# Substitutions in a minibinder against a PUA domain-containing protein

The target is a PUA domain-containing protein.

Target sequence: MHPAAPTSDKTTPEELIRLRAVADYQFGRGAGKALFPDEIRVVRSKKTGKIKGIFLNDEHLATLKPSDGYLALSVPGGNRLLQAFQPPRHRVMIMDEVAEFIKNGRNLFAKHVVEADLKIRAGEEVIITDTRGDLLAVGKAVMSGKEMKHFKKGIAVNVRRGTCDE

Starting binder sequence: MQETIDRFRAQANEILDQVKALEASGNYDRARIAELNKKYIDLNMERQEFYVKLVLEEEPEAYKDQVYEIRDILREAHSKLYTMAQ

Computed backbone of the complex, before any changes:
Amino acid sequence: MHPAAPTSDKTTPEELIRLRAVADYQFGRGAGKALFPDEIRVVRSKKTGKIKGIFLNDEHLATLKPSDGYLALSVPGGNRLLQAFQPPRHRVMIMDEVAEFIKNGRNLFAKHVVEADLKIRAGEEVIITDTRGDLLAVGKAVMSGKEMKHFKKGIAVNVRRGTCDE
Amino acid sequence: MQETIDRFRAQANEILDQVKALEASGNYDRARIAELNKKYIDLNMERQEFYVKLVLEEEPEAYKDQVYEIRDILREAHSKLYTMAQ
């Protein structure tokens, strides 16, 4: 008999409000309801019992990082964020010519950035889109949105997951 | 509520001032970066919990607005630390 895989649990009402507040805090008002509908389930750390993974049905939406309390987005989570905010919020738009590399998880170079949310700061979660606004990847900004538009050297975003990455 | 917010703002500004001083020094000492990053993380997590409390207690938006202001101070500090650590 296989040991049971860690199972997801429904949140308590307070936990749902808490997760939504964390998302609102990180991404702005409205992010929480967009990312985390009523039906989410959570997987908890076996070490601490704290919420670690957040799922809708079998889709991973985000990881709650114990080290800093911030959310790391999955591709489905990134798509929900994309739908909740108007451009340019949270977005780095890139040249269509490199979209396939990004979809496959390659890091984004600053020279390929067309537009970026100027409010992005280094170290923050961002979503990457093509010029049509379609989601390509999620990841962490290496530089600010202003720097992405200004600099033509170096990595702009460390891609964590592209839409074709798997 | 306001007393807690005032404390968070003071602590956030202190961290940002220390990060700016480190940045201006040009000497990106790894131990100092780690120390400031820990201060940032600790304060940011306390403030996140406070924001959650404001939401759960349905507190006025003006308090939440001040917490967002403090968030921006901490975002600047963190961004500088992140860049210096690269």

All structures and effects on binding described here are computed, not measured.

## Step 1: R75I/E76F

With R75I/E76F in helix 3, the binder is predicted to bind more weakly than the starting design. Its Arg75 forms a salt bridge with target Glu124 and a hydrogen bond to the Lys119 backbone, despite lying near the positively charged Arg121. Ile75 offers only packing, against target Tyr70, Arg121 and Glu124, while Phe76 rests on Arg121, which Glu76 merely grazes. Binder Ser79 also loses its hydrogen bond to the backbone of target Ala122. The added nonpolar contact probably fails to repay the lost polar interactions.

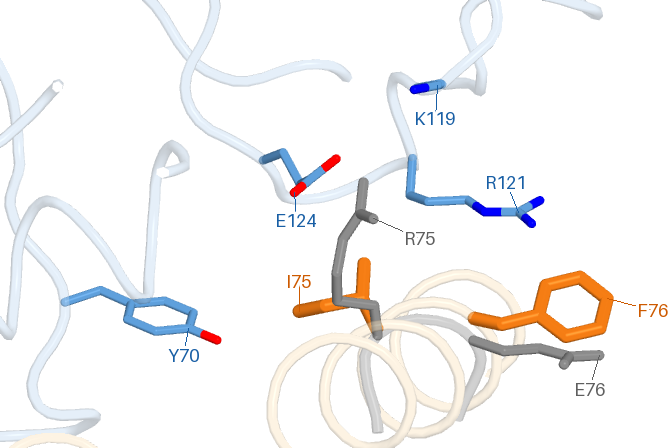
R75I/E76F, with old side chains in gray, new ones in orange, and target Tyr70, Lys119, Arg121 and Glu124 in blue. Only one of the repeated predictions is pictured each time, with dashes for its possible hydrogen bonds; some don't hold up in repeat predictions, and the text doesn't count them.

## Step 2: L56F

L56F, in helix 2, scores below the starting design. Phenylalanine meets the same target residues as leucine, Glu14 and Ile17, but binder Val52 loses contact with target Ala21. The larger ring may keep the facing helices from settling together.

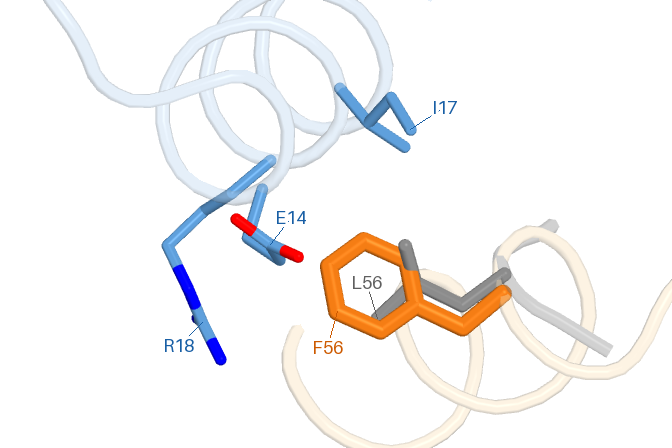
L56F beside target Glu14, Ile17 and Arg18.

## Step 3: Y68F/R71Y

The helix 3 pair Y68F/R71Y is predicted to weaken binding. Phe68 keeps the packing of Tyr68 against target Asp24, Tyr25 and Arg29, but has no hydroxyl to bond with the Asp24 backbone. Tyr71 lies against target Tyr25 and Tyr70 without the hydrogen bond that Arg71 makes to the Tyr25 backbone. Either missing bond could contribute to the decline.

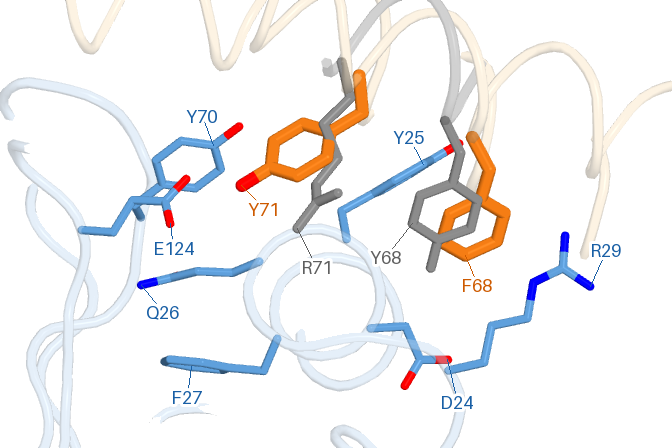
Y68F/R71Y with nearby target residues, including Asp24, Tyr25, Arg29 and Tyr70.

## Step 4: E61Y

The E61Y variant scores below the starting design. Glu61, in helix 3, forms a salt bridge with Arg29 in a target loop, whereas tyrosine finds no lasting partner. Removing that charge pair is the likely cost.

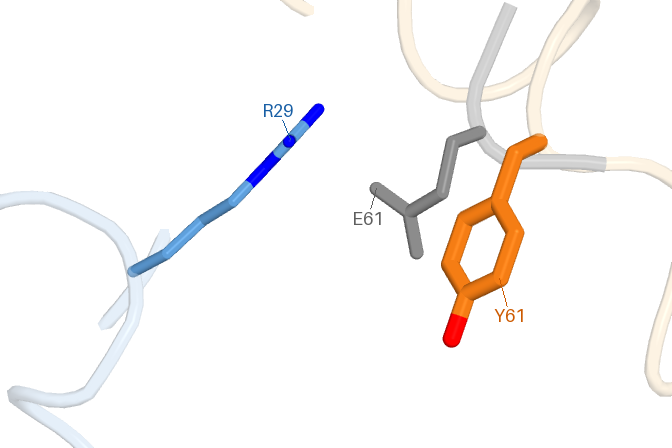
E61Y and target Arg29.

## Step 5: V52M/L56D

Together, V52M/L56D in helix 2 score far below the starting design. The original side chains lie along a target helix, Val52 against Arg18 and Ala21, and Leu56 against Glu14 and Ile17. The variant cannot be placed reliably on the target, so its contacts are unknown. Aspartate could be repelled by target Glu14, and methionine could crowd the site, but both ideas are conjecture.

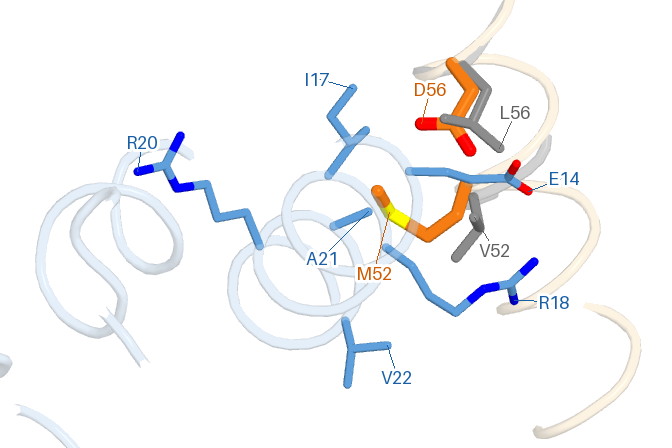
V52M/L56D superimposed on the earlier design's pose, near target Glu14, Ile17, Arg18 and Ala21.

## Step 6: V52W

With V52W alone, the design is predicted to bind more weakly. Trp52 keeps valine's contact with target Arg18 but not with Ala21. On the next helix, binder Tyr68 loses its hydrogen bond to the target Asp24 backbone and its packing against Arg29, suggesting that the extra bulk shifts the wider interface. The starting sequence remains the best design so far.

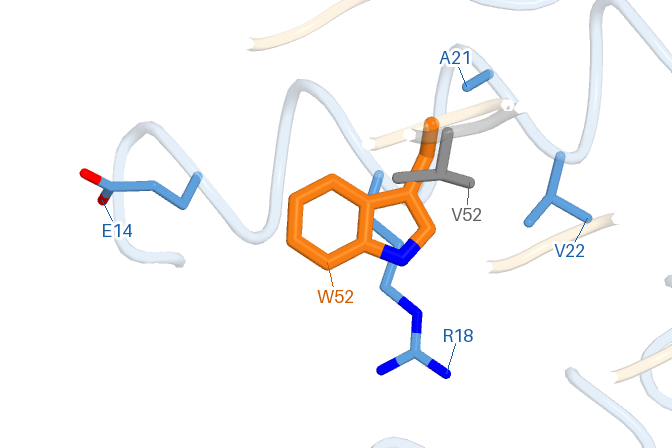
V52W among target Glu14, Arg18, Ala21 and Val22.

## Step 7: R75Q/H78R

With R75Q/H78R in helix 3, the binder is predicted to bind more tightly than the starting design. Gln75 gives up arginine's salt bridge with target Glu124 and its bond to the Lys119 backbone, but also removes a positive charge from beside Arg121. It packs against target Tyr25 and Arg121 and hydrogen-bonds to the Tyr25 backbone. Where His78 touches target Gly123, Arg78 reaches Tyr70 and forms a salt bridge with Asp68, although it comes close to Lys65.

Elsewhere, binder Asn44, Met45 and Gln48 lose contacts with target Tyr70, Asp68 and Gly69, respectively. Glutamine may relieve repulsion while still forming hydrogen bonds, which the isoleucine of step 1 cannot, but its effect is inseparable from that of Arg78. Both substitutions are carried forward.

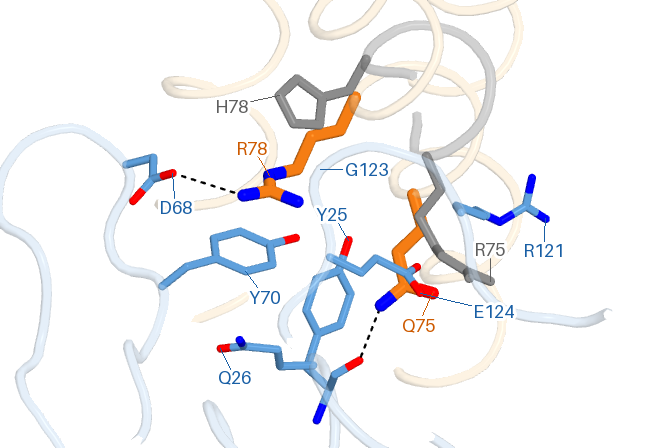
R75Q/H78R with surrounding target residues, including Tyr25, Asp68, Tyr70, Arg121 and Glu124.

## Step 8: K64E

K64E, in helix 3, scores below the best design so far. Lys64 has no persistent target contact, while Glu64 packs against target Arg29 and forms a salt bridge with it. However, binder Tyr68 and Gln75 lose their hydrogen bonds to the target backbone at Arg29 and Tyr25. With binder Glu61 and Asp65 already paired with that arginine, another acid may add little and disturb its neighbors.

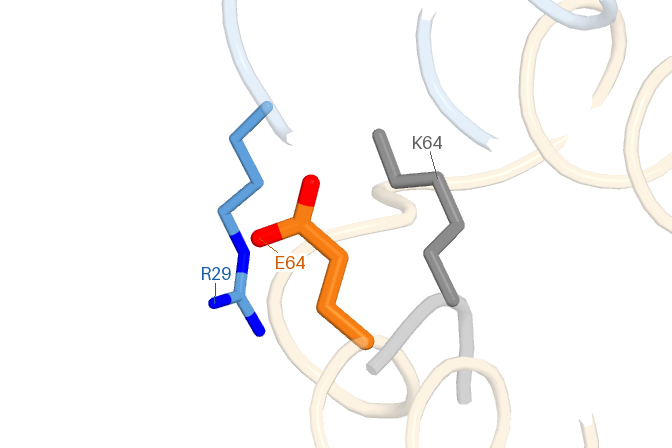
K64E beside target Arg29, with the previous binder superimposed on the new pose.

## Step 9: A31G/Y82I

Weaker binding is predicted for A31G/Y82I. Position 31, in helix 2, stays clear of the target with either residue. In helix 3, Tyr82 covers target Ala122, Gly123 and Lys140, whereas Ile82 reaches only Ala122. Binder Tyr68 also loses its bond to the target Arg29 backbone. The reduced contact could matter, as could glycine's tendency to destabilize helices.

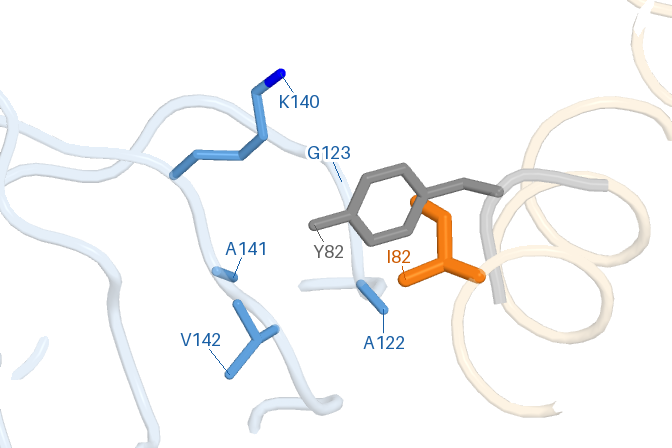
Y82I near target Ala122, Gly123, Lys140, Ala141 and Val142.

## Step 10: L56F/S79H

The L56F/S79H variant scores far below the best design so far. Phe56 again keeps leucine's target partners, Glu14 and Ile17. In helix 3, His79 preserves serine's packing against target Arg121 and its hydrogen bond to the Ala122 backbone, and adds packing against Ala122 and Ser144. Binder Val55 loses touch with target Ile17, and Gln75 loses its bond to target Tyr25, while other contacts return. Step 2 casts suspicion on Phe56, but the contacts do not explain the size of the drop.

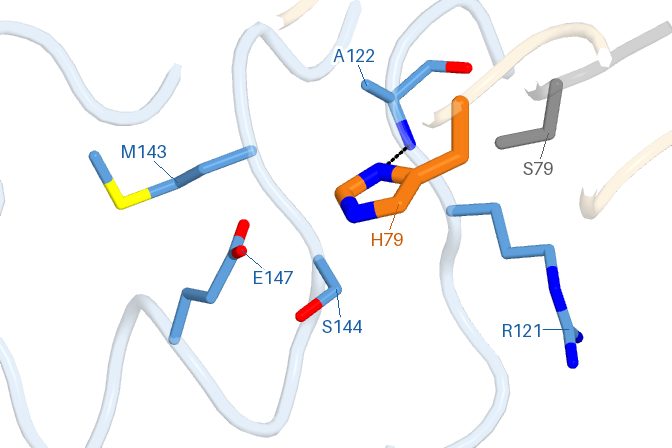
S79H with target Arg121, Ala122, Met143, Ser144 and Glu147.

## Step 11: D65H/R71Q

Carrying D65H/R71Q in helix 3, the design is predicted to bind more weakly. His65 only brushes target Arg29, with which Asp65 forms a salt bridge. Gln71 still packs against target Tyr25 but lacks arginine's hydrogen bond to its backbone. Both substitutions remove a polar interaction, so either may be responsible.

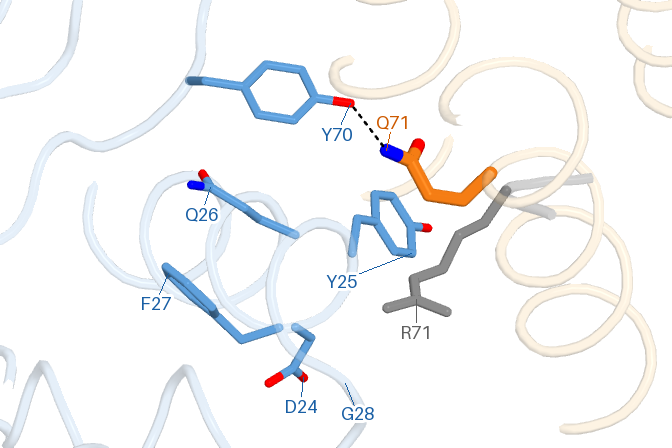
R71Q beside the target segment from Asp24 to Gly28, together with Tyr70.

## Step 12: Y68F/S79G

Y68F/S79G, also in helix 3, scores below the best design so far. Phe68 packs against target Asp24, Tyr25 and Arg29, but loses tyrosine's hydrogen bonds to the Asp24 and Arg29 backbone. Gly79 makes only glancing contact where serine packs against target Arg121 and bonds to Ala122. The salt bridge from binder Arg78 to target Asp68 disappears too. As in step 3, the result suggests a role for the Tyr68 hydroxyl without isolating it.

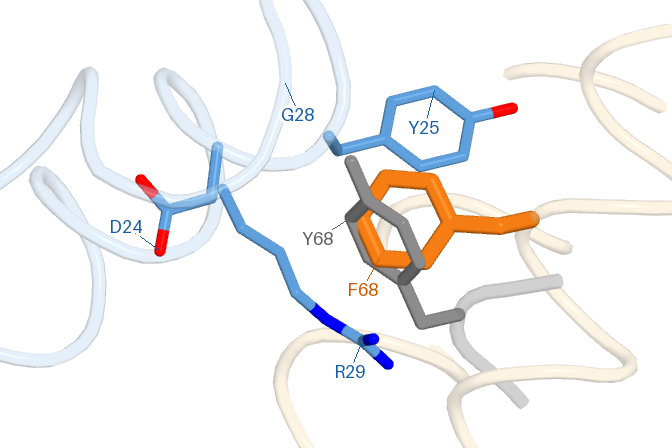
Y68F among target Asp24, Tyr25, Gly28 and Arg29.

## Step 13: R47L

R47L, in helix 2, scores above the best design so far. Both arginine and leucine pack against target Tyr25, so the visible differences lie elsewhere. Binder Asn44 regains its hydrogen bond to target Tyr70, and Met45 and Gln48 pack against target Asp68 and Tyr25, respectively. In exchange, binder Val55 and Leu56 lose contact with target Ile17 and Glu14, and Gln75 loses its bond to the target Tyr25 backbone.

The same gains appear in the lower-scoring variants of steps 9, 10 and 12, so they cannot alone explain the improvement. A compact, nonpolar side chain may simply suit the aromatic ring better than a long, charged one. R47L is carried forward.

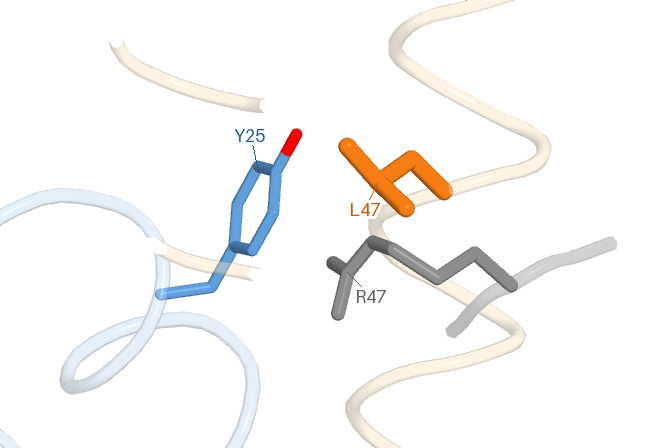
R47L next to target Tyr25.

## Step 14: Y51F

Y51F, in helix 2, leaves predicted binding essentially unchanged. Either ring lies against target Ala21, Asp24 and Tyr25, which suggests that this hydroxyl contributes little. The design keeps Tyr51.

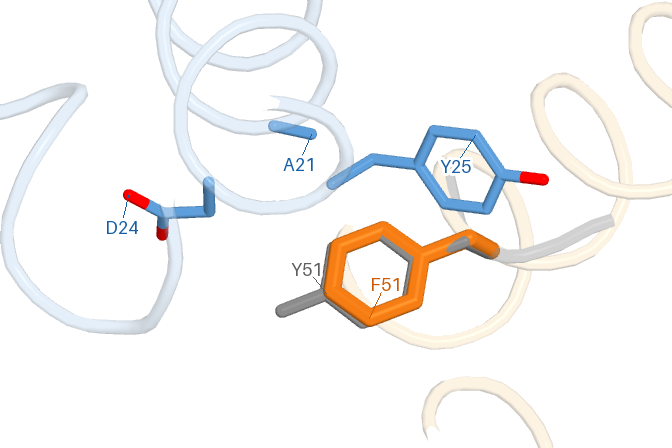
Y51F against target Ala21, Asp24 and Tyr25.

## Step 15: S79H

On its own, S79H scores about level with the best design so far. Histidine retains serine's contacts with target Arg121 and the Ala122 backbone, and its added packing against Ala122 and Ser144 brings no evident benefit. This points to Phe56, or the combination, as the problem in step 10, although the binder now also carries Leu47. Ser79 stays.

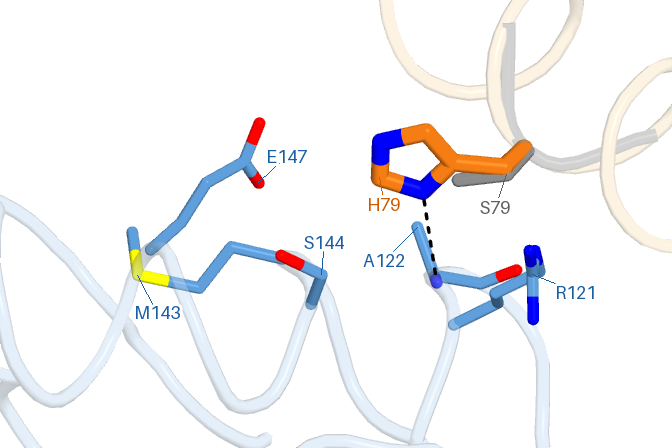
S79H near target Arg121, Ala122, Met143, Ser144 and Glu147.

## Step 16: Y82I

With Y82I alone, the design is predicted to bind about as tightly as before. Tyr82 here touches target Ala122, Gly123 and Val142. Isoleucine keeps only the Ala122 contact, but a new hydrogen bond from binder Gln86 to the target Val142 backbone may compensate. Gly31 thus becomes the likelier cause of the decline in step 9, again allowing for the different background. Y82I is not kept.

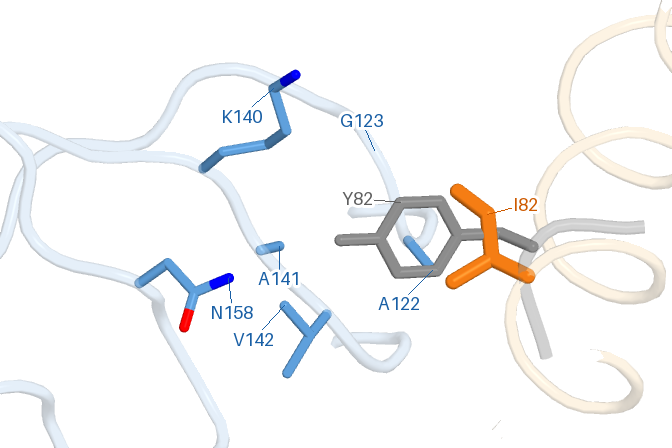
Y82I with neighboring target residues, including Ala122, Gly123, Lys140 and Val142.

## The resulting design: R47L/R75Q/H78R

The best design overall carries R47L/R75Q/H78R. It scores far above the starting design, and its interface is predicted with confidence.

Final binder sequence: MQETIDRFRAQANEILDQVKALEASGNYDRARIAELNKKYIDLNMELQEFYVKLVLEEEPEAYKDQVYEIRDILQEARSKLYTMAQ

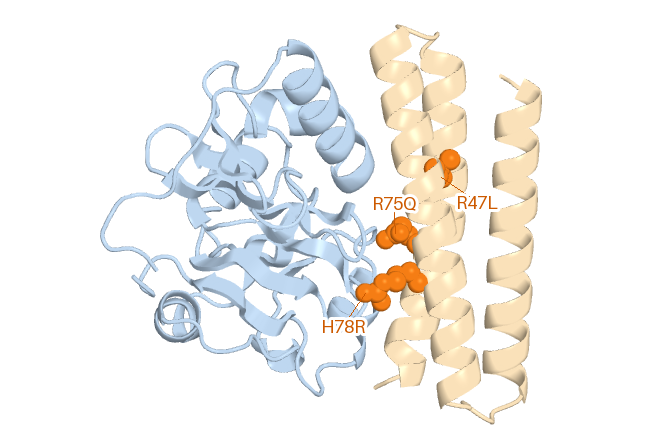
The whole final complex, with the target in pale blue, the binder in pale orange, and the side chains of R47L/R75Q/H78R as orange spheres.

In this model, binder Gln75 hydrogen-bonds to target Tyr70 and Glu124, and binder Arg71 forms a salt bridge with Glu124. Binder Arg78 lies near target Lys140 and lacks the Asp68 salt bridge seen in step 7, so its role is uncertain.

## What this target wants from a binder

The predictions favor a pair of helices that surround target Tyr25. On helix 2, they favor leucine over arginine at position 47 and accept either tyrosine or phenylalanine at 51. Binder Asn44 and Gln48 add hydrogen bonds, and Glu49 pairs with target Arg18, although these positions are untested. Against the target helix from Glu14 to Ala21, modest aliphatic side chains such as Val52 and Leu56 fare best.

On helix 3, the favored side chains make polar interactions. Binder Glu61 and Asp65 pair with target Arg29, while binder Tyr68 and Arg71 hydrogen-bond to the target backbone between Asp24 and Arg29. Near target Arg121, a neutral, polar Gln75 is favored in combination with Arg78. Binder positions 79 and 82 are more forgiving, accepting histidine and isoleucine, respectively.

The predictions argue against aromatic bulk at binder positions 52 and 56, against removing the acids that face target Arg29 or adding another at binder position 64, and against trading hydrogen bonds to the target backbone for packing alone. On the less direct evidence of paired substitutions, they also disfavor aspartate at 56 and glycine within the binder's helices.